Biochemist: The binder covers a hydrophobic patch between a short helix and a strand, plus a lysine-rich stretch near the N-terminus. That surface belongs to an archaeal putative snRNP Sm-like protein, and the binder is a nanobody.

Target: METGKKPLSFLFKNINSNVKIRLKNDTEYRGVLVKCDNYMNLILDNATEYNSNELVADYGSVFIRGNNIIFISFE

Starting nanobody: EVQLVESGGGLVQPGGSLTLSCAASGSLSGIELIAWYRQAPGKKRELVAGIFIGGILIYMDSVKGRFTISRDNAKNSVYLQMNSLRAEDTAVYYCAADIETGDKDVKYWGQGTLVTVSS

Backbone model:
């Protein structure tokens, strides 16, 4: 468990926001940002996966590694 | 201490383009995020786009696809390329730097640059 440094303040202030996360492989996850750490690893709830703007799957909780992220869009 | 200087604002027609620049100077080693915000008269200041120190980008969903944020580390500068501008993009645009100093979060702001989109 990462300790000793709090998450980046911007992301922490945006916990519970709806987000779209675009990954390097062009996959997109959409859901509610519920957790982040100082490495930009994220947990989304109510997460869905999109590819080419087409729904691929519904998930519950999804863990996303920060090093796979290209951009985050906020509603 | 961080100083941020914005430039590139102006008057532009709908559908036009502008590039905003944010030059950063001072003690830059603690910066975690540099972002652009905007504020139209009578409205709250809102995030437009940002770039984290690790390179991950953020966008307000309504500008994604029209605006692109980038940086030039050699010049300590961040740029906002704004394309397909609309009247609702009219605002004062501010550059901000979020800095972590251990047990405190500090945000520095530039003075802003006005963007007016009008025919």
């Amino acid at each position: 468990m990462e300790t000793g440094k709090k998450p980046l303040s911007f992301l922490f202030k945006n916990i519970n926001s709806n987000v779209k996360i675009r990954l390097k492989n062009d996959t997109e996850y959409r859901g509610v940002l519920v957790k982040c750490d100082n490495y930009m690893n994220l947990i989304l709830d109510n997460a869905t996966e999109y590819n080419s703007n087409e729904l691929v799957a519904d998930y519950g909780s999804v863990f996303i590694r920060g090093n796979n992220i290209i951009f985050i869009s906020f509603e | 201490e961080v100083q941020l200087v914005e430039s590139g604002g102006g008057l532009v027609q709908p559908g036009g383009s502008l590039t905003l620049s944010c030059a950063a100077s001072g003690s830059l080693s603690g910066i975690e995020l540099i972002a652009w915000y905007r504020q139209a008269p009578g409205k709250k200041r809102e995030l437009v786009a940002g770039i984290f120190i690790g390179g991950i980008l953020i966008y307000m969903d309504s500008v994604k696809g029209r605006f692109t944020i980038s940086r030039d580390n050699a010049k300590n500068s961040v740029y906002l390329q704004m394309n397909s501008l609309r009247a609702e993009d009219t605002a004062v645009y501010y550059c901000a730097a979020d800095i972590e100093t251990g047990d405190k979060d500090v945000k520095y702001w530039g003075q802003g640059t006005l963007v007016t989109v009008s025919s």

Structural biologist: Every structure and outcome here is a prediction, with no binding measurements behind it. Numbering runs sequentially along each chain, without an antibody scheme. Each mutant is made from and compared with the reference, the best design so far.

Biochemist: Mutations are always in the binder. Take F52V with D98I. In CDR2, F52 rests against target L8, L11 and M40, while D98 in CDR3 grazes target F10. What happens?

Structural biologist: The pair is predicted to weaken binding. V52 touches target L8 and F10 but loses L11 and M40, and I98 has no steady partner. Shorter reach at 52 may matter in this setting, though D98I could also be responsible.

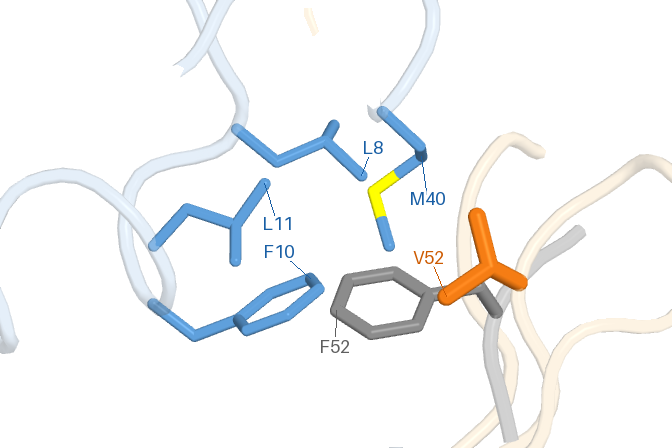
F52V beside target L8, F10, L11 and M40, with the old side chain gray, the new one orange and target residues blue. Dashes in these pictures mark polar contacts in a single prediction; the text counts only contacts that most of the models share.

Biochemist: What about D103F and D105I in CDR3? D103 has no stable contact, whereas D105 forms a salt bridge with target K6 and a hydrogen bond to S9.

Structural biologist: This mutant is far inferior by the score and cannot be placed reliably on the target. Isoleucine can make neither of those polar interactions, which is a plausible cause.

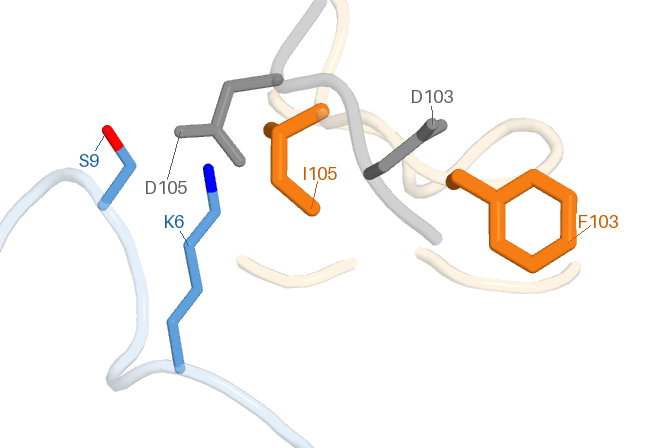
D105I and D103F overlaid on the reference pose, with target K6 and S9.

Biochemist: And E32D, F52L and D105E? E32, in CDR1, pairs with target K5 and touches L8. F52 covers the hydrophobic patch, and D105 holds target K6 and S9.

Structural biologist: It is predicted to bind much more weakly, and its position is uncertain. Charges are preserved, so altered side-chain length and shape may be the trouble.

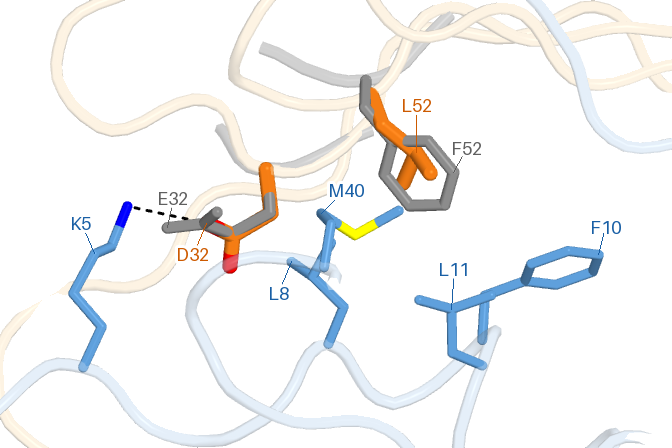
F52L and E32D with target K5, L8, F10, L11 and M40.

Biochemist: Suppose F52L and D98I, at the same patch, come with I58L. I58 in CDR2 lies against target F10 and F74.

Structural biologist: That is inferior by the score. L52 keeps only target M40, L58 trades F74 for I72, and binder L33 loses target F10. Thinner coverage of the patch probably contributes.

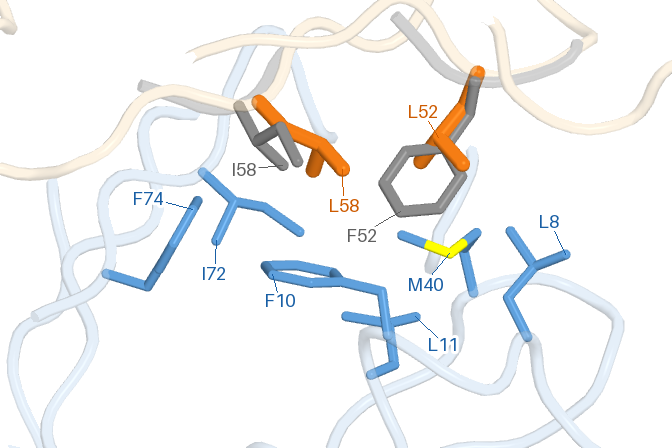
I58L and F52L with target L8, F10, L11, M40, I72 and F74.

Biochemist: How about L33V with D105I? L33 in CDR1 touches target F10, and D105 is the partner of target K6.

Structural biologist: Predicted binding is much weaker, with no dependable arrangement. D105I again falls under suspicion, although shortening residue 33 may also cost contact.

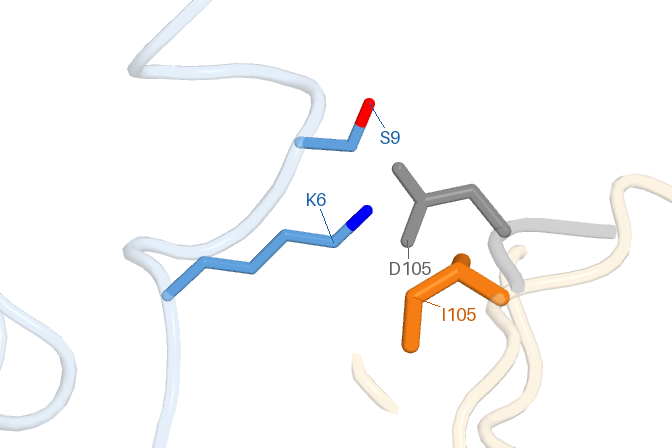
D105I superimposed on the reference pose, near target K6 and S9.

Biochemist: L33V, I58V and D98N all change residues that meet target F10, the last only lightly. How do they fare?

Structural biologist: They are predicted to weaken binding greatly, and no clear complex emerges. Trimming two hydrophobic side chains may leave that aromatic ring poorly covered.

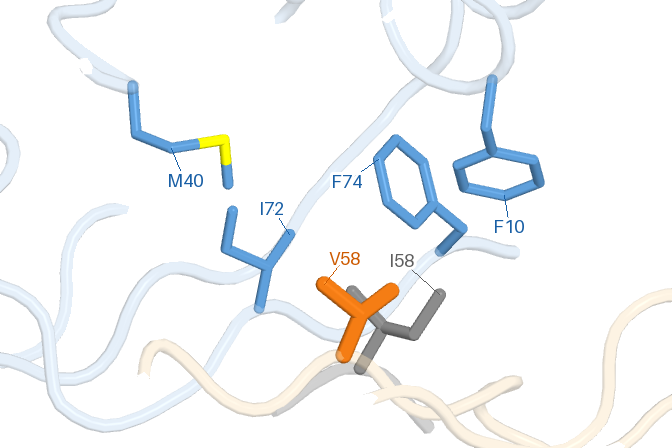
I58V among target F10, M40, I72 and F74.

Biochemist: Consider L57F, Y59T and D105R. In CDR2, L57 makes backbone hydrogen bonds with target I70 and I72, Y59 with I72 and F74, and both touch F71. D105 faces target K6.

Structural biologist: By the score it is far inferior, and its contacts cannot be trusted. Arginine would put a positive charge beside a lysine, and the other mutations might disturb the strand pairing.

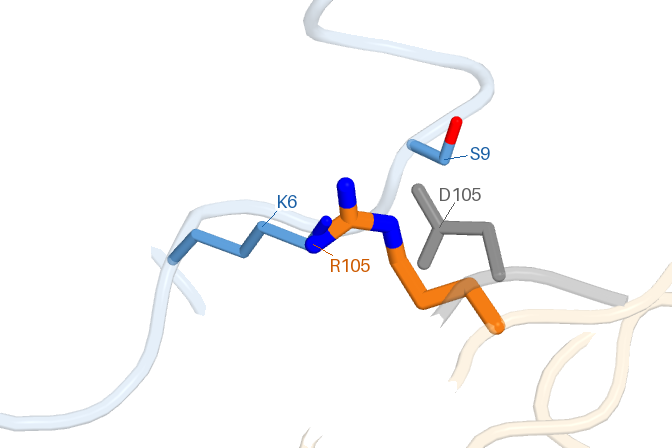
D105R laid over the reference pose, with target K6 and S9.

Biochemist: What of E100D with D105L? E100 in CDR3 leans on target K5, next to where D105 meets K6 and S9.

Structural biologist: Much weaker binding is predicted, without a settled orientation. The acid kept at 100 apparently cannot make up for the one removed at 105.

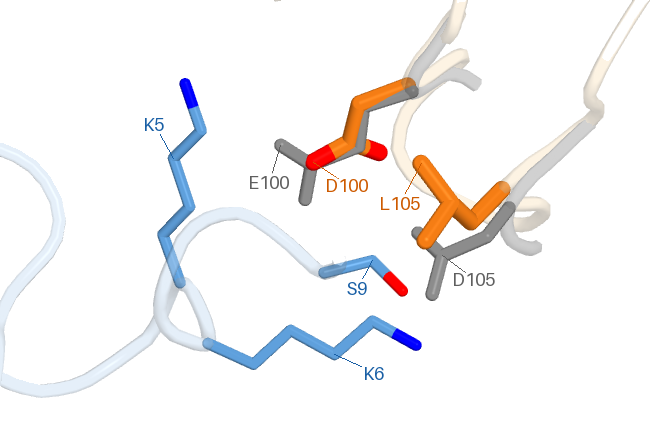
D105L and E100D on the reference pose, beside target K5, K6 and S9.

Biochemist: And I56Y, Y59G and D103Y? I56 in CDR2 nestles among target M40, I69 and I72, Y59 pairs with the strand, and D103 has no regular partner.

Structural biologist: This one is far inferior by the score, with its placement unresolved. Tyrosine may be too bulky at 56, and glycine at 59 could loosen the paired backbone.

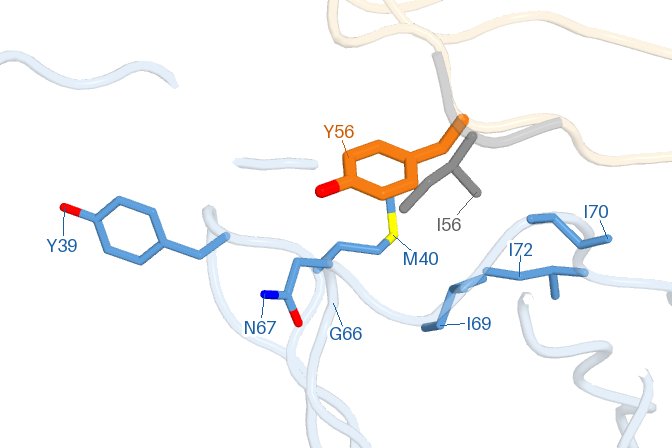
I56Y with target residues including M40, I69 and I72.

Biochemist: Then F52D, D98L and D105N, changing the contact with target L8, L11 and M40, the light touch on F10, and the bridge to K6?

Structural biologist: Together they are predicted to weaken binding sharply, leaving no credible binding geometry. Burying a charge in the hydrophobic patch is probably costly, and asparagine cannot form a salt bridge.

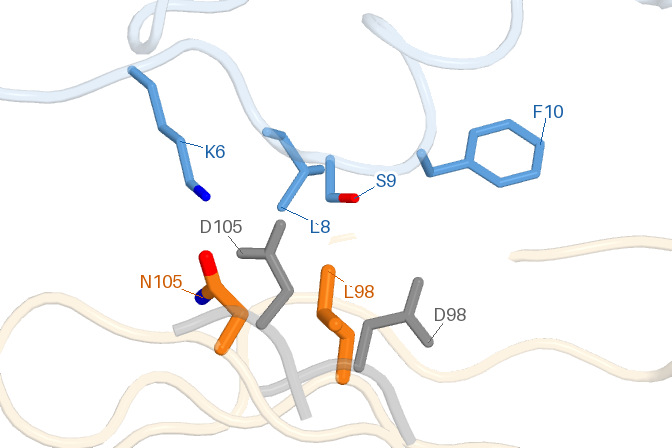
D105N and D98L mapped onto the reference pose, with target K6, L8, S9 and F10.

Biochemist: What about E100I with D105E? E100 touches target K5, and D105 engages K6 and S9.

Structural biologist: This mutant is predicted to bind more tightly and becomes the reference. I100 lies along target K5, K6 and L8. E105 keeps the salt bridge and hydrogen bond, packs against K6 and S9, and adds a bond to the S9 backbone. Binder L33 also gains target L8. Isoleucine likely suits the nonpolar stems of the lysines while glutamate reaches farther, but neither earns sole credit, and D105E appears in an earlier, much poorer mutant.

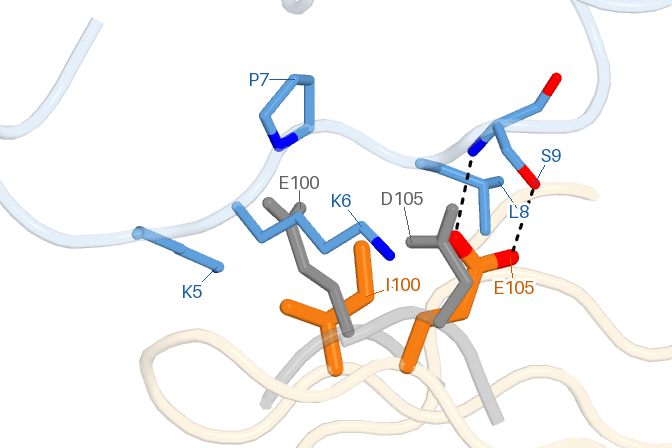
D105E and E100I along target K5, K6, P7, L8 and S9.

Biochemist: With those carried forward, what do I58L, D98I and K104E do? I58 meets target F10 and F74, D98 now touches L8, and K104 in CDR3 has no lasting contact.

Structural biologist: The result is inferior by the score. L58 adds target I72, I98 keeps L8, and E104 stays free. Framework residues D61 and K64 gain polar contacts with target S73 and E28, but binder L33 and F52 both lose target F10, which may outweigh the gains.

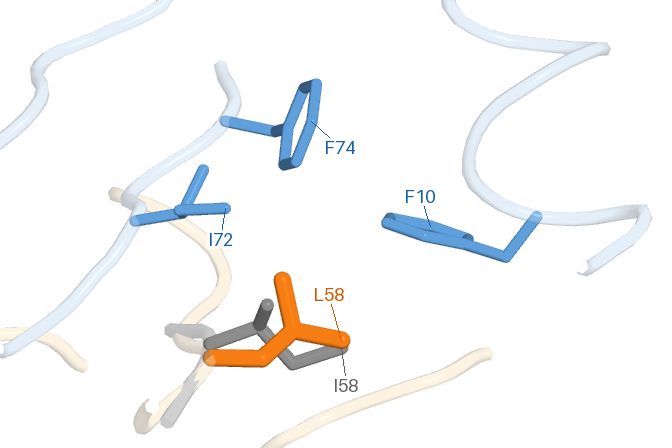
I58L beside target F10, I72 and F74.

Biochemist: And E32D with K104E, changing the partner of target K5 and L8 along with that free lysine?

Structural biologist: It is predicted to bind far more weakly. D32 keeps target L8 but loses the K5 salt bridge. Binder L33 and I100 come away from L8, and F52 from target F10. The loops seem to shift in this combination.

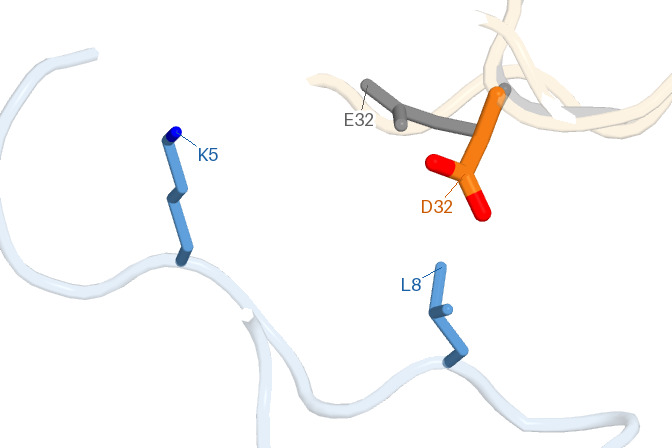
E32D with target K5 and L8.

Biochemist: Suppose E32D comes with I100V and T101I. E32 bridges to target K5, I100 spans K5, K6 and L8, and T101 has no steady partner.

Structural biologist: That is predicted to weaken binding. D32 and V100 keep their partners, salt bridge included, and I101 gains none. The cost may be indirect, since binder L33 loses target L8 and F52 loses F10.

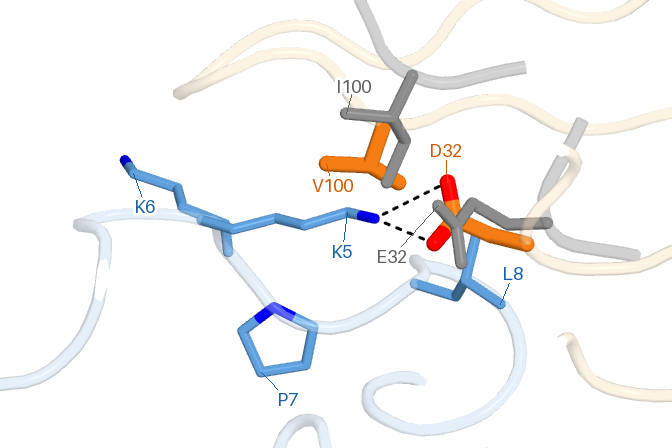
I100V and E32D near target K5, K6, P7 and L8.

Biochemist: How about I56L, Y59L and I100L? The old residues sit by target M40, along the strand, and against the N-terminal lysines, respectively.

Structural biologist: It is far inferior by the score, with no convincing fit. Isoleucine and tyrosine favor extended backbone more than leucine does, so the strand pairing may suffer.

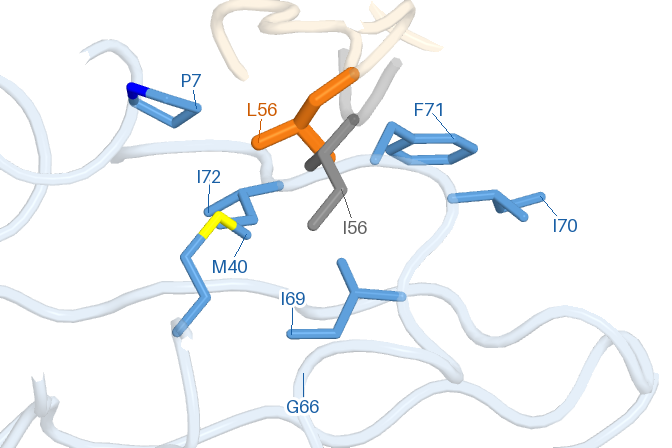
I56L with target residues including M40, I69, I70 and I72.

Biochemist: What about G102A and E105R? G102 in CDR3 shares a backbone hydrogen bond with target K6, and E105 holds K6 and S9.

Structural biologist: Binding is predicted to be much weaker, and the geometry is undetermined. Repulsion between arginine and target K6 is a likely reason, though alanine might also strain the loop.

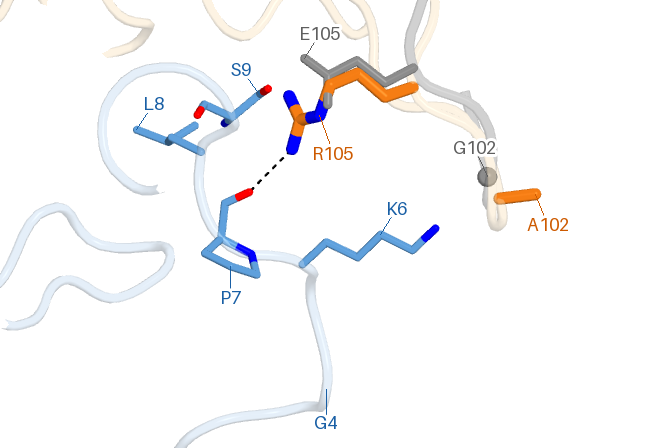
E105R and G102A with target G4, K6, P7, L8 and S9.

Biochemist: And E32D with I58L, where E32 meets target K5 and L8, and I58 meets F10 and F74?

Structural biologist: The pair is far inferior by the score. There is no reliable structure, so contacts cannot explain why such conservative mutations cost so much.

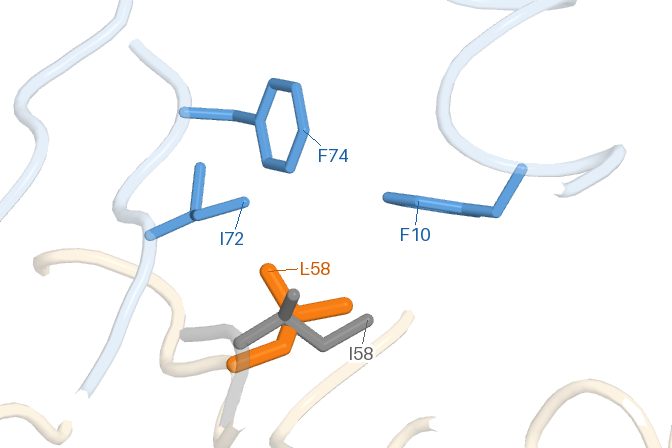
I58L near target F10, I72 and F74.

Biochemist: Take I56V, I58L and G102R. I56 touches target M40, I69 and I72, I58 touches F10 and F74, and G102 bonds to the K6 backbone.

Structural biologist: Predicted binding is about unchanged, so the reference stays. V56 keeps its partners and L58 adds target I72, while R102 loses the backbone bond. Binder E32 and I100 gain target S9, but L33 and I100 lose L8, and E105 loses its bond to the S9 backbone. Gains and losses may cancel.

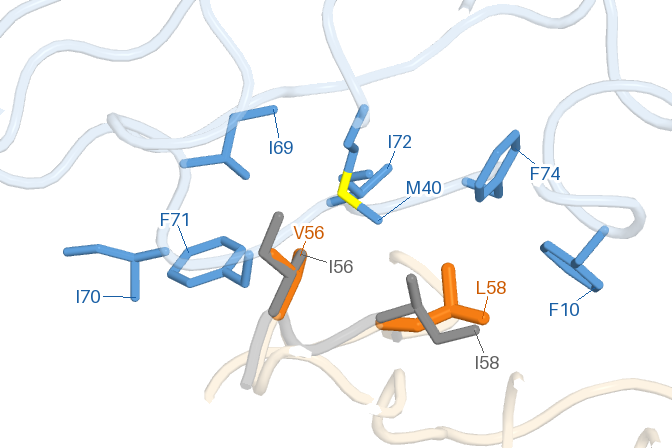
I56V and I58L with target residues including F10, M40, I69, I72 and F74.

Biochemist: What about E32D, F52V and I58L? E32 meets target K5 and L8, F52 now covers L8, F10 and M40, and I58 touches F10 and F74.

Structural biologist: This mutant is predicted to bind far more tightly and becomes the reference. D32 keeps the target K5 bridge but leaves L8, V52 holds L8 and M40, and L58 spans F10, I72 and F74. Binder L33 loses target F10, and Y59 loses F71. Only F52V separates this from the far inferior E32D and I58L pair, so valine is decisive here, despite the poorer result with D98I in the starting design. Perhaps a smaller residue 52 lets L58 settle, but the contacts alone do not explain so large a gain.

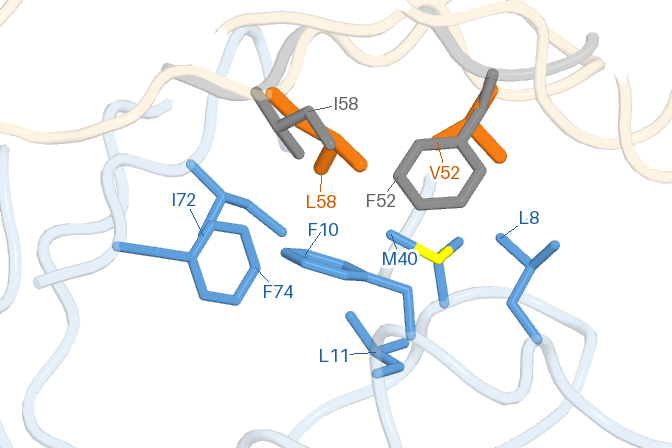
F52V and I58L with target L8, F10, L11, M40, I72 and F74.

Biochemist: Which design is best overall?

Structural biologist: That one, carrying E32D, F52V, I58L, E100I and D105E. It is far superior to the start by the score, and its interface is predicted with confidence.

Final nanobody: EVQLVESGGGLVQPGGSLTLSCAASGSLSGIDLIAWYRQAPGKKRELVAGIVIGGILLYMDSVKGRFTISRDNAKNSVYLQMNSLRAEDTAVYYCAADIITGDKEVKYWGQGTLVTVSS

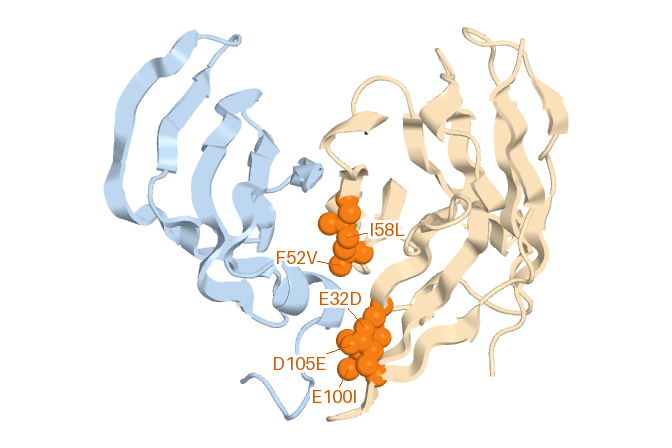
The whole final complex, with the target pale blue, the binder pale orange and side chains that differ from the start as orange spheres.

Biochemist: So what does this target want from a binder?

Structural biologist: The predictions favor backbone pairing of binder L57, Y59 and D61 with target I70, I72 and F74, supported by a salt bridge from D61 to target K20. Alongside it, they favor aliphatic side chains at 52, 56 and 58 over target L8, F10, M40, I69, I72 and F74, helped by binder L33 and L47. At the target's N-terminal stretch, they favor an acid at 32 for K5, isoleucine at 100 against K5 and L8, and glutamate at 105 for K6 and S9.

Every mutant lacking an acid at 105 fares far worse, though each has other mutations too. With the same caveat, the predictions discourage charge at 52, a bulky ring at 56 and replacing Y59. Side chains at 32, 52 and 58 are best chosen together, since the same mutation can appear in a superior or an inferior design depending on its companions.